# Designing a minibinder for a DUF424 family protein

The target is a DUF424 family protein from Methanopyri.

Target sequence: MGRVYVNVFGTEDTVVVALCDEDLPGRVLKHGDLEVEVEPRFYVGENVTEDEALRELERVIEEYRHEKTVAVNALGENACRVVIRAGLAEHDDLGDIAGVPHVQVYLLPRE

Starting binder sequence: SEAMKLLKEIKEVLDERKEKGEMSSLFANVAFGALFGVVAMKENGQGTSIEIKDKEDNFLLEIYAKSVKMQVPKNKKLEDLIKKLAEQ

A model of the two together, with the target as the first chain:
Amino acid sequence: MGRVYVNVFGTEDTVVVALCDEDLPGRVLKHGDLEVEVEPRFYVGENVTEDEALRELERVIEEYRHEKTVAVNALGENACRVVIRAGLAEHDDLGDIAGVPHVQVYLLPRE
Amino acid sequence: SEAMKLLKEIKEVLDERKEKGEMSSLFANVAFGALFGVVAMKENGQGTSIEIKDKEDNFLLEIYAKSVKMQVPKNKKLEDLIKKLAEQ
Repeated sequence: MGRVYVNVFGTEDTVVVALCDEDLPGRVLKHGDLEVEVEPRFYVGENVTEDEALRELERVIEEYRHEKTVAVNALGENACRVVIRAGLAEHDDLGDIAGVPHVQVYLLPRE
Repeated sequence: SEAMKLLKEIKEVLDERKEKGEMSSLFANVAFGALFGVVAMKENGQGTSIEIKDKEDNFLLEIYAKSVKMQVPKNKKLEDLIKKLAEQ
């Protein structure tokens, strides 16, 4: 299992969990008319194992799911695996940016 | 917030364009995620920017200085919404 960055930050009505494989920040991914630089300010937080990232993601969902939208943004094979292991996505839900898997999940507040 | 309202309207337009075949799911999802991320980062005190440069058949969308750069097929409603979001 590879390591990932986990960055958690909140807004008034949203909490974001950004997940990124540790070797991706600063890279530029070019996919046709799309160019994505893997932005460190968005993705780089604590460097953790996949198990630790999964626990943090589950903690954030448990803490905020009833109050805020939980936005999960994962880039890279290891980061996307965390999202799948959390039960938020399946392998077929993943996008591919220049060979790098990507997934975004938006969990609206439950009433 | 007004920014989150604009993001919801942008999502609706992106979904319509995906349904019409005017934009791939990948491009729409990356665009939305980047716009959402900019709003979240701005509200968390981070500097960021959104720029649109009009072209004849598309517009160039640049988000957070070289973080995302993409050419988007023309759609005036989407462009206007993104410009409003950039002002937030």

All structures and effects on binding described here are computed, not measured in an experiment.

## Variant 1

Q: The binder's Met41 rests against target Phe9, Arg41 and Phe42, while its loop residue Lys66 grazes target Glu37. Is Met41Ala/Lys66Asn predicted to bind worse than the starting sequence?

A: Yes, worse. The model finds no reliable placement for this binder. Losing methionine's contact with two aromatic rings is a plausible cause, though the edits are not separated.

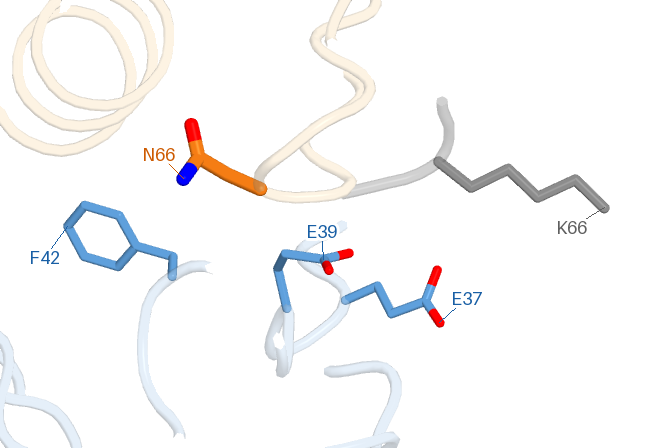
Lys66Asn, overlaid on the earlier pose near target Glu37, Glu39 and Phe42, with the old side chain gray, the new one orange and target residues blue. Each close-up shows one of several predicted models, with close polar atoms joined by dashes; only those that persist from model to model count as bonds in the text.

## Variant 2

Q: Binder Ala40 touches target Phe9, and binder Lys69 pairs its backbone with that of target Glu35. Does Ala40His/Lys69His outperform the parent sequence, meaning the best design so far, in predicted binding?

A: No, it underperforms badly, and its pose is uncertain. Histidine may be too bulky for alanine's place, or the other edit may disturb the strand pairing.

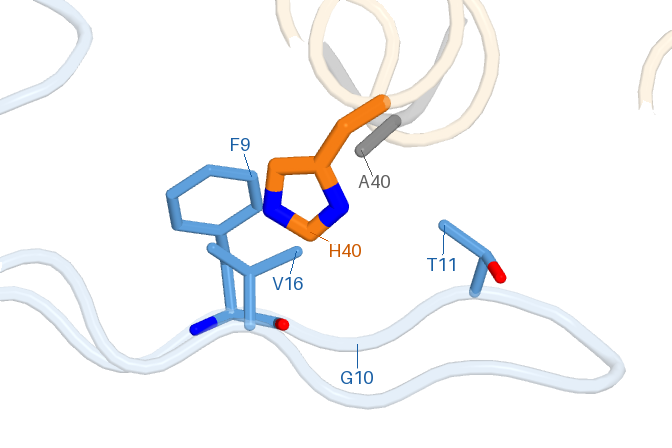
Ala40His, overlaid on the earlier pose beside target Phe9, Gly10, Thr11 and Val16.

## Variant 3

Q: Val13, in the binder's first helix, makes no lasting target contact; Phe36, in its second, lies against target Thr14, Ala71 and Tyr106. Does Val13Ile/Phe36Leu reduce predicted affinity?

A: No, it seems steady, and the parent sequence stays. Binder Leu36 touches target Thr14, Val16 and Tyr106, suggesting that another hydrophobic side chain can stand in for the ring.

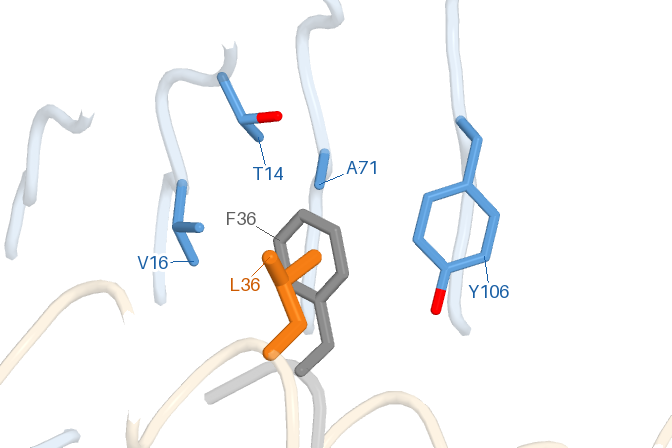
Phe36Leu among target Thr14, Val16, Ala71 and Tyr106.

## Variant 4

Q: Binder Lys66 brushes target Glu37, and the binder's strand residue Gln71 shares a backbone hydrogen bond with target Asp33. Is Lys66Asn/Gln71Leu expected to bind worse?

A: No, better, and both edits are carried forward. Binder Leu71 keeps the backbone bond and also packs against Asp33, while Asn66 remains peripheral. The added packing may explain the gain, but neither edit is tested alone.

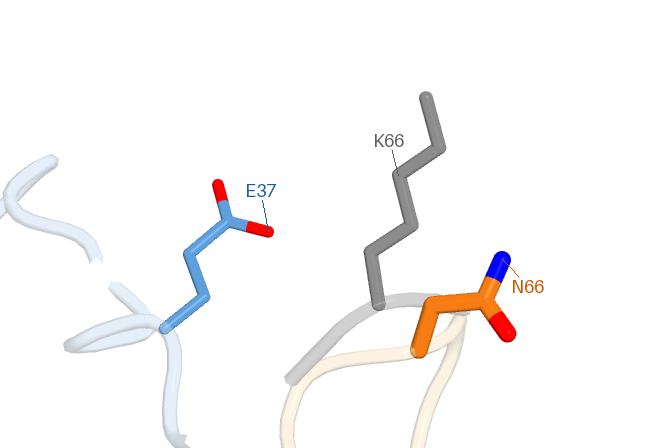
Lys66Asn beside target Glu37.

## Variant 5

Q: Binder Phe36 now nestles among target Thr14, Val16, Thr69, Ala71 and Tyr106. Does Phe36Gln outperform the parent sequence in modelled binding?

A: No, it underperforms. Of those contacts, glutamine keeps only Tyr106. A polar amide probably covers this largely nonpolar patch poorly.

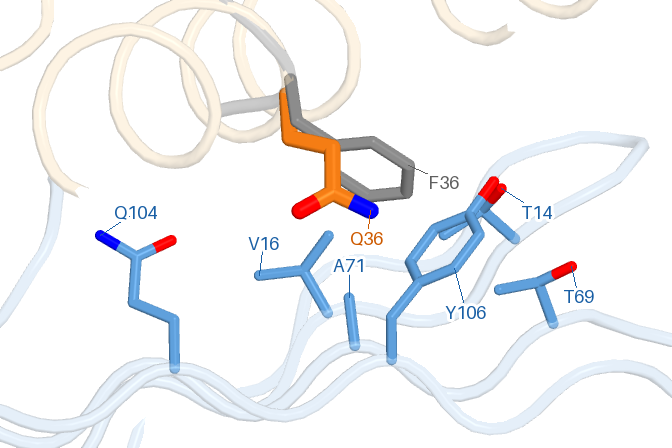
Phe36Gln with target Thr14, Val16, Thr69, Ala71, Gln104 and Tyr106.

## Variant 6

Q: Phe36Tyr adds a hydroxyl to the binder's ring on that same patch. Does it reduce predicted affinity?

A: Yes, affinity seems to decrease. Tyrosine hydrogen-bonds to target Thr14 but loses target Val16 and Thr69. The new bond apparently does not repay the lost packing and the cost of taking a hydroxyl out of water.

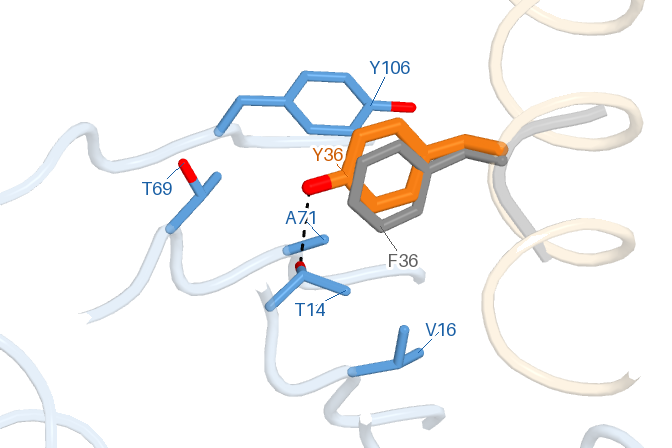
Phe36Tyr with target Thr14, Val16, Thr69, Ala71 and Tyr106.

## Variant 7

Q: The backbone of binder Asn29 hydrogen-bonds to target Gln104, and binder Ser67 bonds to target Glu37 and Glu39. Is Asn29Tyr/Ser67Asn predicted to bind worse?

A: Yes, worse. Those bonds persist, and binder Tyr29 adds packing against target His102, Val103 and Gln104. Other contacts come and go, leaving no clear explanation.

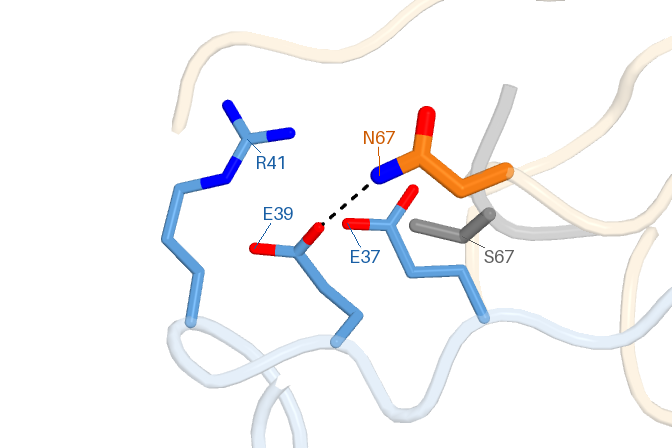
Ser67Asn near target Glu37, Glu39 and Arg41.

## Variant 8

Q: Leu26, in the binder's second helix, leans on target His31 and Ile97. Does Leu26Asp outperform the parent sequence in computed binding?

A: No, it falls far short. Aspartate instead touches target Gly95 and hydrogen-bonds to target His102 and the Asp96 backbone. Putting a charge in place of hydrophobic packing probably costs more than these bonds return.

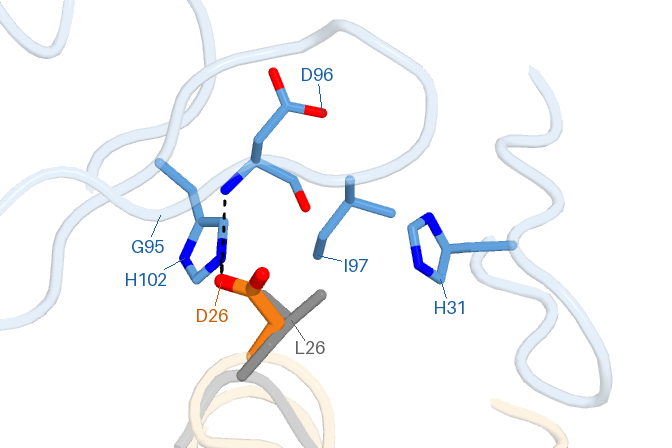
Leu26Asp with target His31, Gly95, Asp96, Ile97 and His102.

## Variant 9

Q: Binder Phe27 lies against target Asp33 and Leu34, while binder Gly37 scarcely reaches target Phe9 and Phe42. Does Phe27Tyr/Gly37Ala reduce predicted affinity?

A: No, affinity seems to increase, and both edits join the parent sequence. Binder Tyr27 keeps the ring's packing and adds hydrogen bonds to the target's Asp33 side chain and its backbone at His31, Asp33 and Leu34. Binder Ala37 meets target Phe42 and may also steady the helix, as alanine often does in place of glycine. Either edit or both could be responsible.

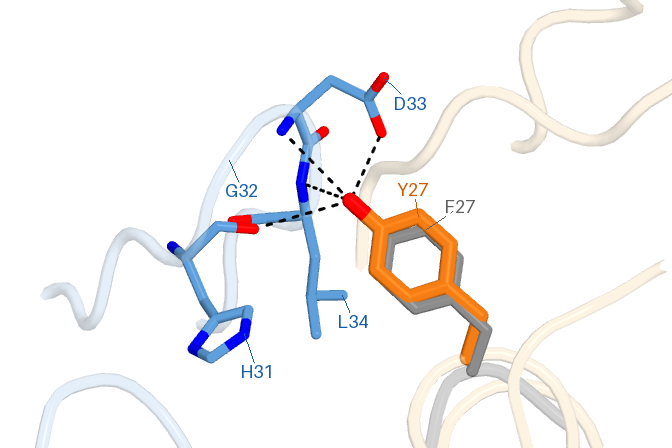
Phe27Tyr beside target His31, Gly32, Asp33 and Leu34.

## Variant 10

Q: Binder Leu26 now contacts target His31, Leu34 and Asp96. Is Leu26Asp expected to bind worse in this setting?

A: Yes, far worse. Aspartate finds the same partners as before, reinforcing the inference that this position needs nonpolar packing.

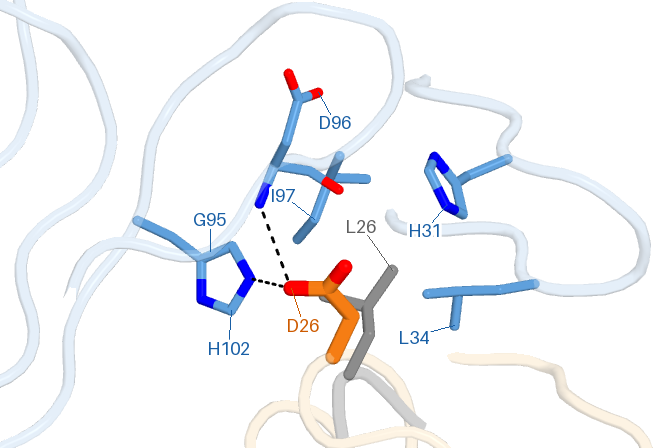
Leu26Asp with target His31, Leu34, Gly95, Asp96, Ile97 and His102.

## Variant 11

Q: Binder Val39 grazes target Thr11, and binder Val68 lightly contacts target Leu34, Glu35 and Val36. Does Val39Lys/Val68Leu outperform the parent sequence in predicted binding?

A: No, it underperforms by a wide margin. Binder Lys39 forms a salt bridge with target Asp13 and hydrogen bonds to target Thr11 and Thr14. Binder Leu68 presses on target Leu34, while binder Leu26 loses that contact and binder Tyr27 loses its bond to the target's Asp33 side chain. Disturbing these neighbors may outweigh the gains.

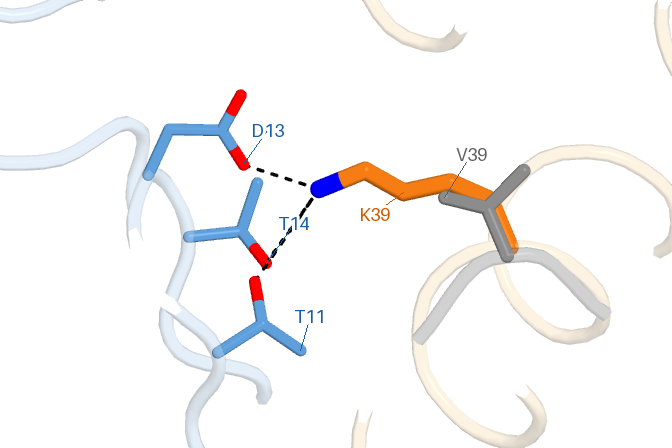
Val39Lys near target Thr11, Asp13 and Thr14.

## Variant 12

Q: Leu26Phe puts a ring where the binder's leucine meets target His31, Leu34 and Asp96. Does it reduce modelled affinity?

A: Yes, affinity seems to drop sharply. Phenylalanine keeps those contacts and adds target Ile97, but neighboring binder Tyr27 loses its hydrogen bonds to target Asp33. Size and shape therefore appear to matter alongside hydrophobicity.

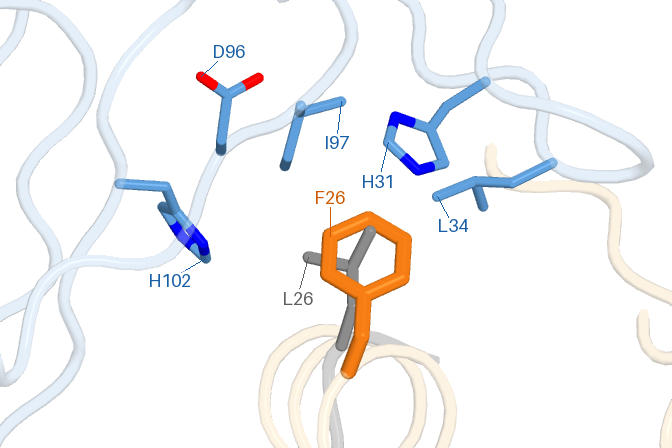
Leu26Phe among target His31, Leu34, Asp96, Ile97 and His102.

## Variant 13

Q: Binder Met4 touches target Thr14, and binder Tyr27 hydrogen-bonds to target His31, Asp33 and Leu34. Is Met4Lys/Tyr27Ile predicted to bind worse?

A: Yes, worse. Binder Lys4 gains a salt bridge to target Asp13, but binder Ile27 only skims target Leu34. Losing tyrosine's packing and bonds is the likelier cause, though it is not isolated.

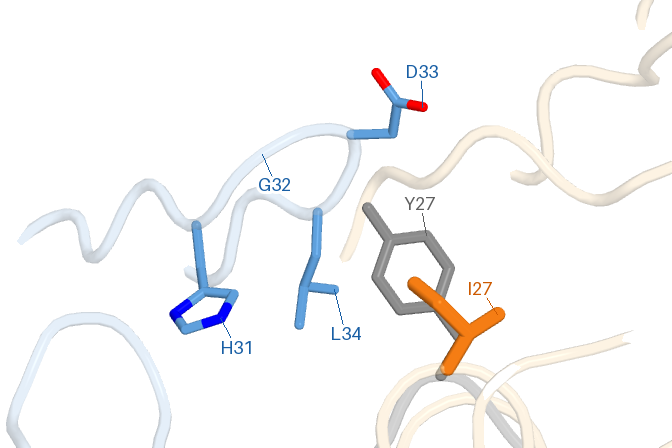
Tyr27Ile beside target His31, Gly32, Asp33 and Leu34.

## Variant 14

Q: Binder Tyr27 and Leu71 both pack against target Asp33. Does Tyr27Arg/Leu71His outperform the parent sequence in computed binding?

A: No, they perform alike, and neither edit is kept. Arginine forms a salt bridge with Asp33, and histidine hydrogen-bonds to it. Complementing this acidic residue may offset the contacts given up.

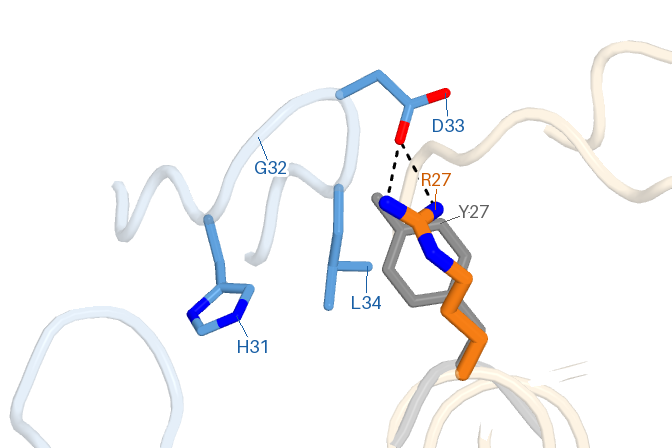
Tyr27Arg beside target His31, Gly32, Asp33 and Leu34.

## Variant 15

Q: Gly47, in a binder loop, hydrogen-bonds through its backbone to target Arg41. Does Gly47Glu reduce predicted affinity?

A: No, affinity seems to increase, and the edit is kept. Glutamate loses that bond and only brushes Arg41, while binder Val30 gains contact with target Ile97 and some packing elsewhere disappears. Attraction between opposite charges may help, but the contacts do not settle the reason.

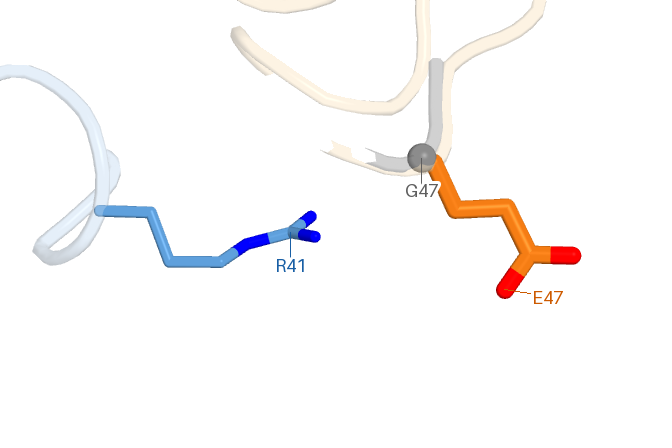
Gly47Glu near target Arg41.

## Variant 16

Q: Binder Phe36 sits on target Thr14, Ala71 and Tyr106, and binder Ala65 just reaches target Glu39 and Arg41. Is Phe36Arg/Ala65Gln expected to bind worse?

A: Yes, far worse, and no dependable pose emerges. A penalty for charge on the nonpolar patch would fit the other results at binder position 36, although Ala65Gln may contribute.

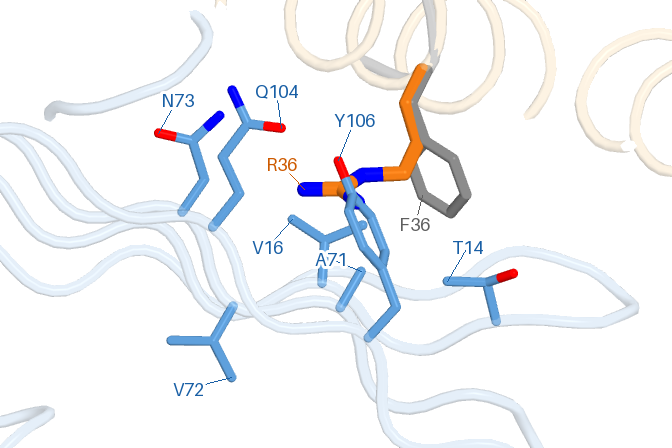
Phe36Arg, overlaid on the earlier pose near target Thr14, Val16, Ala71 and Tyr106.

## What this target wants

The best design is variant 15, which carries Phe27Tyr/Gly37Ala/Gly47Glu/Lys66Asn/Gln71Leu and is predicted to bind far better than the start.

Final sequence: SEAMKLLKEIKEVLDERKEKGEMSSLYANVAFGALFAVVAMKENGQETSIEIKDKEDNFLLEIYANSVKMLVPKNKKLEDLIKKLAEQ

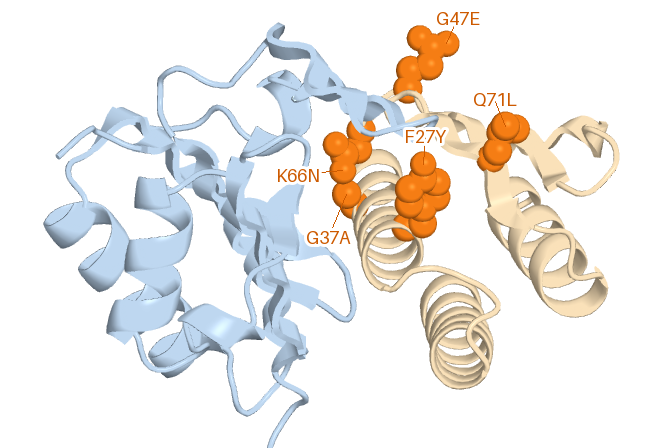
The final complex, with the target pale blue, the binder pale orange and side chains that differ from the start as orange spheres.

The modelled interface rests on the binder's second helix and on its residues 67 to 71, which run along target Asp33 to Glu37 and make backbone hydrogen bonds.

On the helix, the predictions favor leucine at 26 and a nonpolar side chain at 36, either phenylalanine or apparently leucine. Position 27 suits a residue that can bond to target Asp33: tyrosine, introduced together with Ala37, or comparably arginine alongside His71. They also favor keeping binder Ala40 and Met41 against target Phe9 and Phe42, though that evidence comes from paired edits. Elsewhere on the binder, they favor Glu47 near target Arg41, and Asn66 together with Leu71.

The predictions argue against aspartate or a bulky ring at binder position 26, polar groups at 36, and the combinations Val39Lys/Val68Leu and Asn29Tyr/Ser67Asn. An added hydrogen bond or salt bridge is not enough to improve predicted binding, especially when it comes at the expense of existing contacts.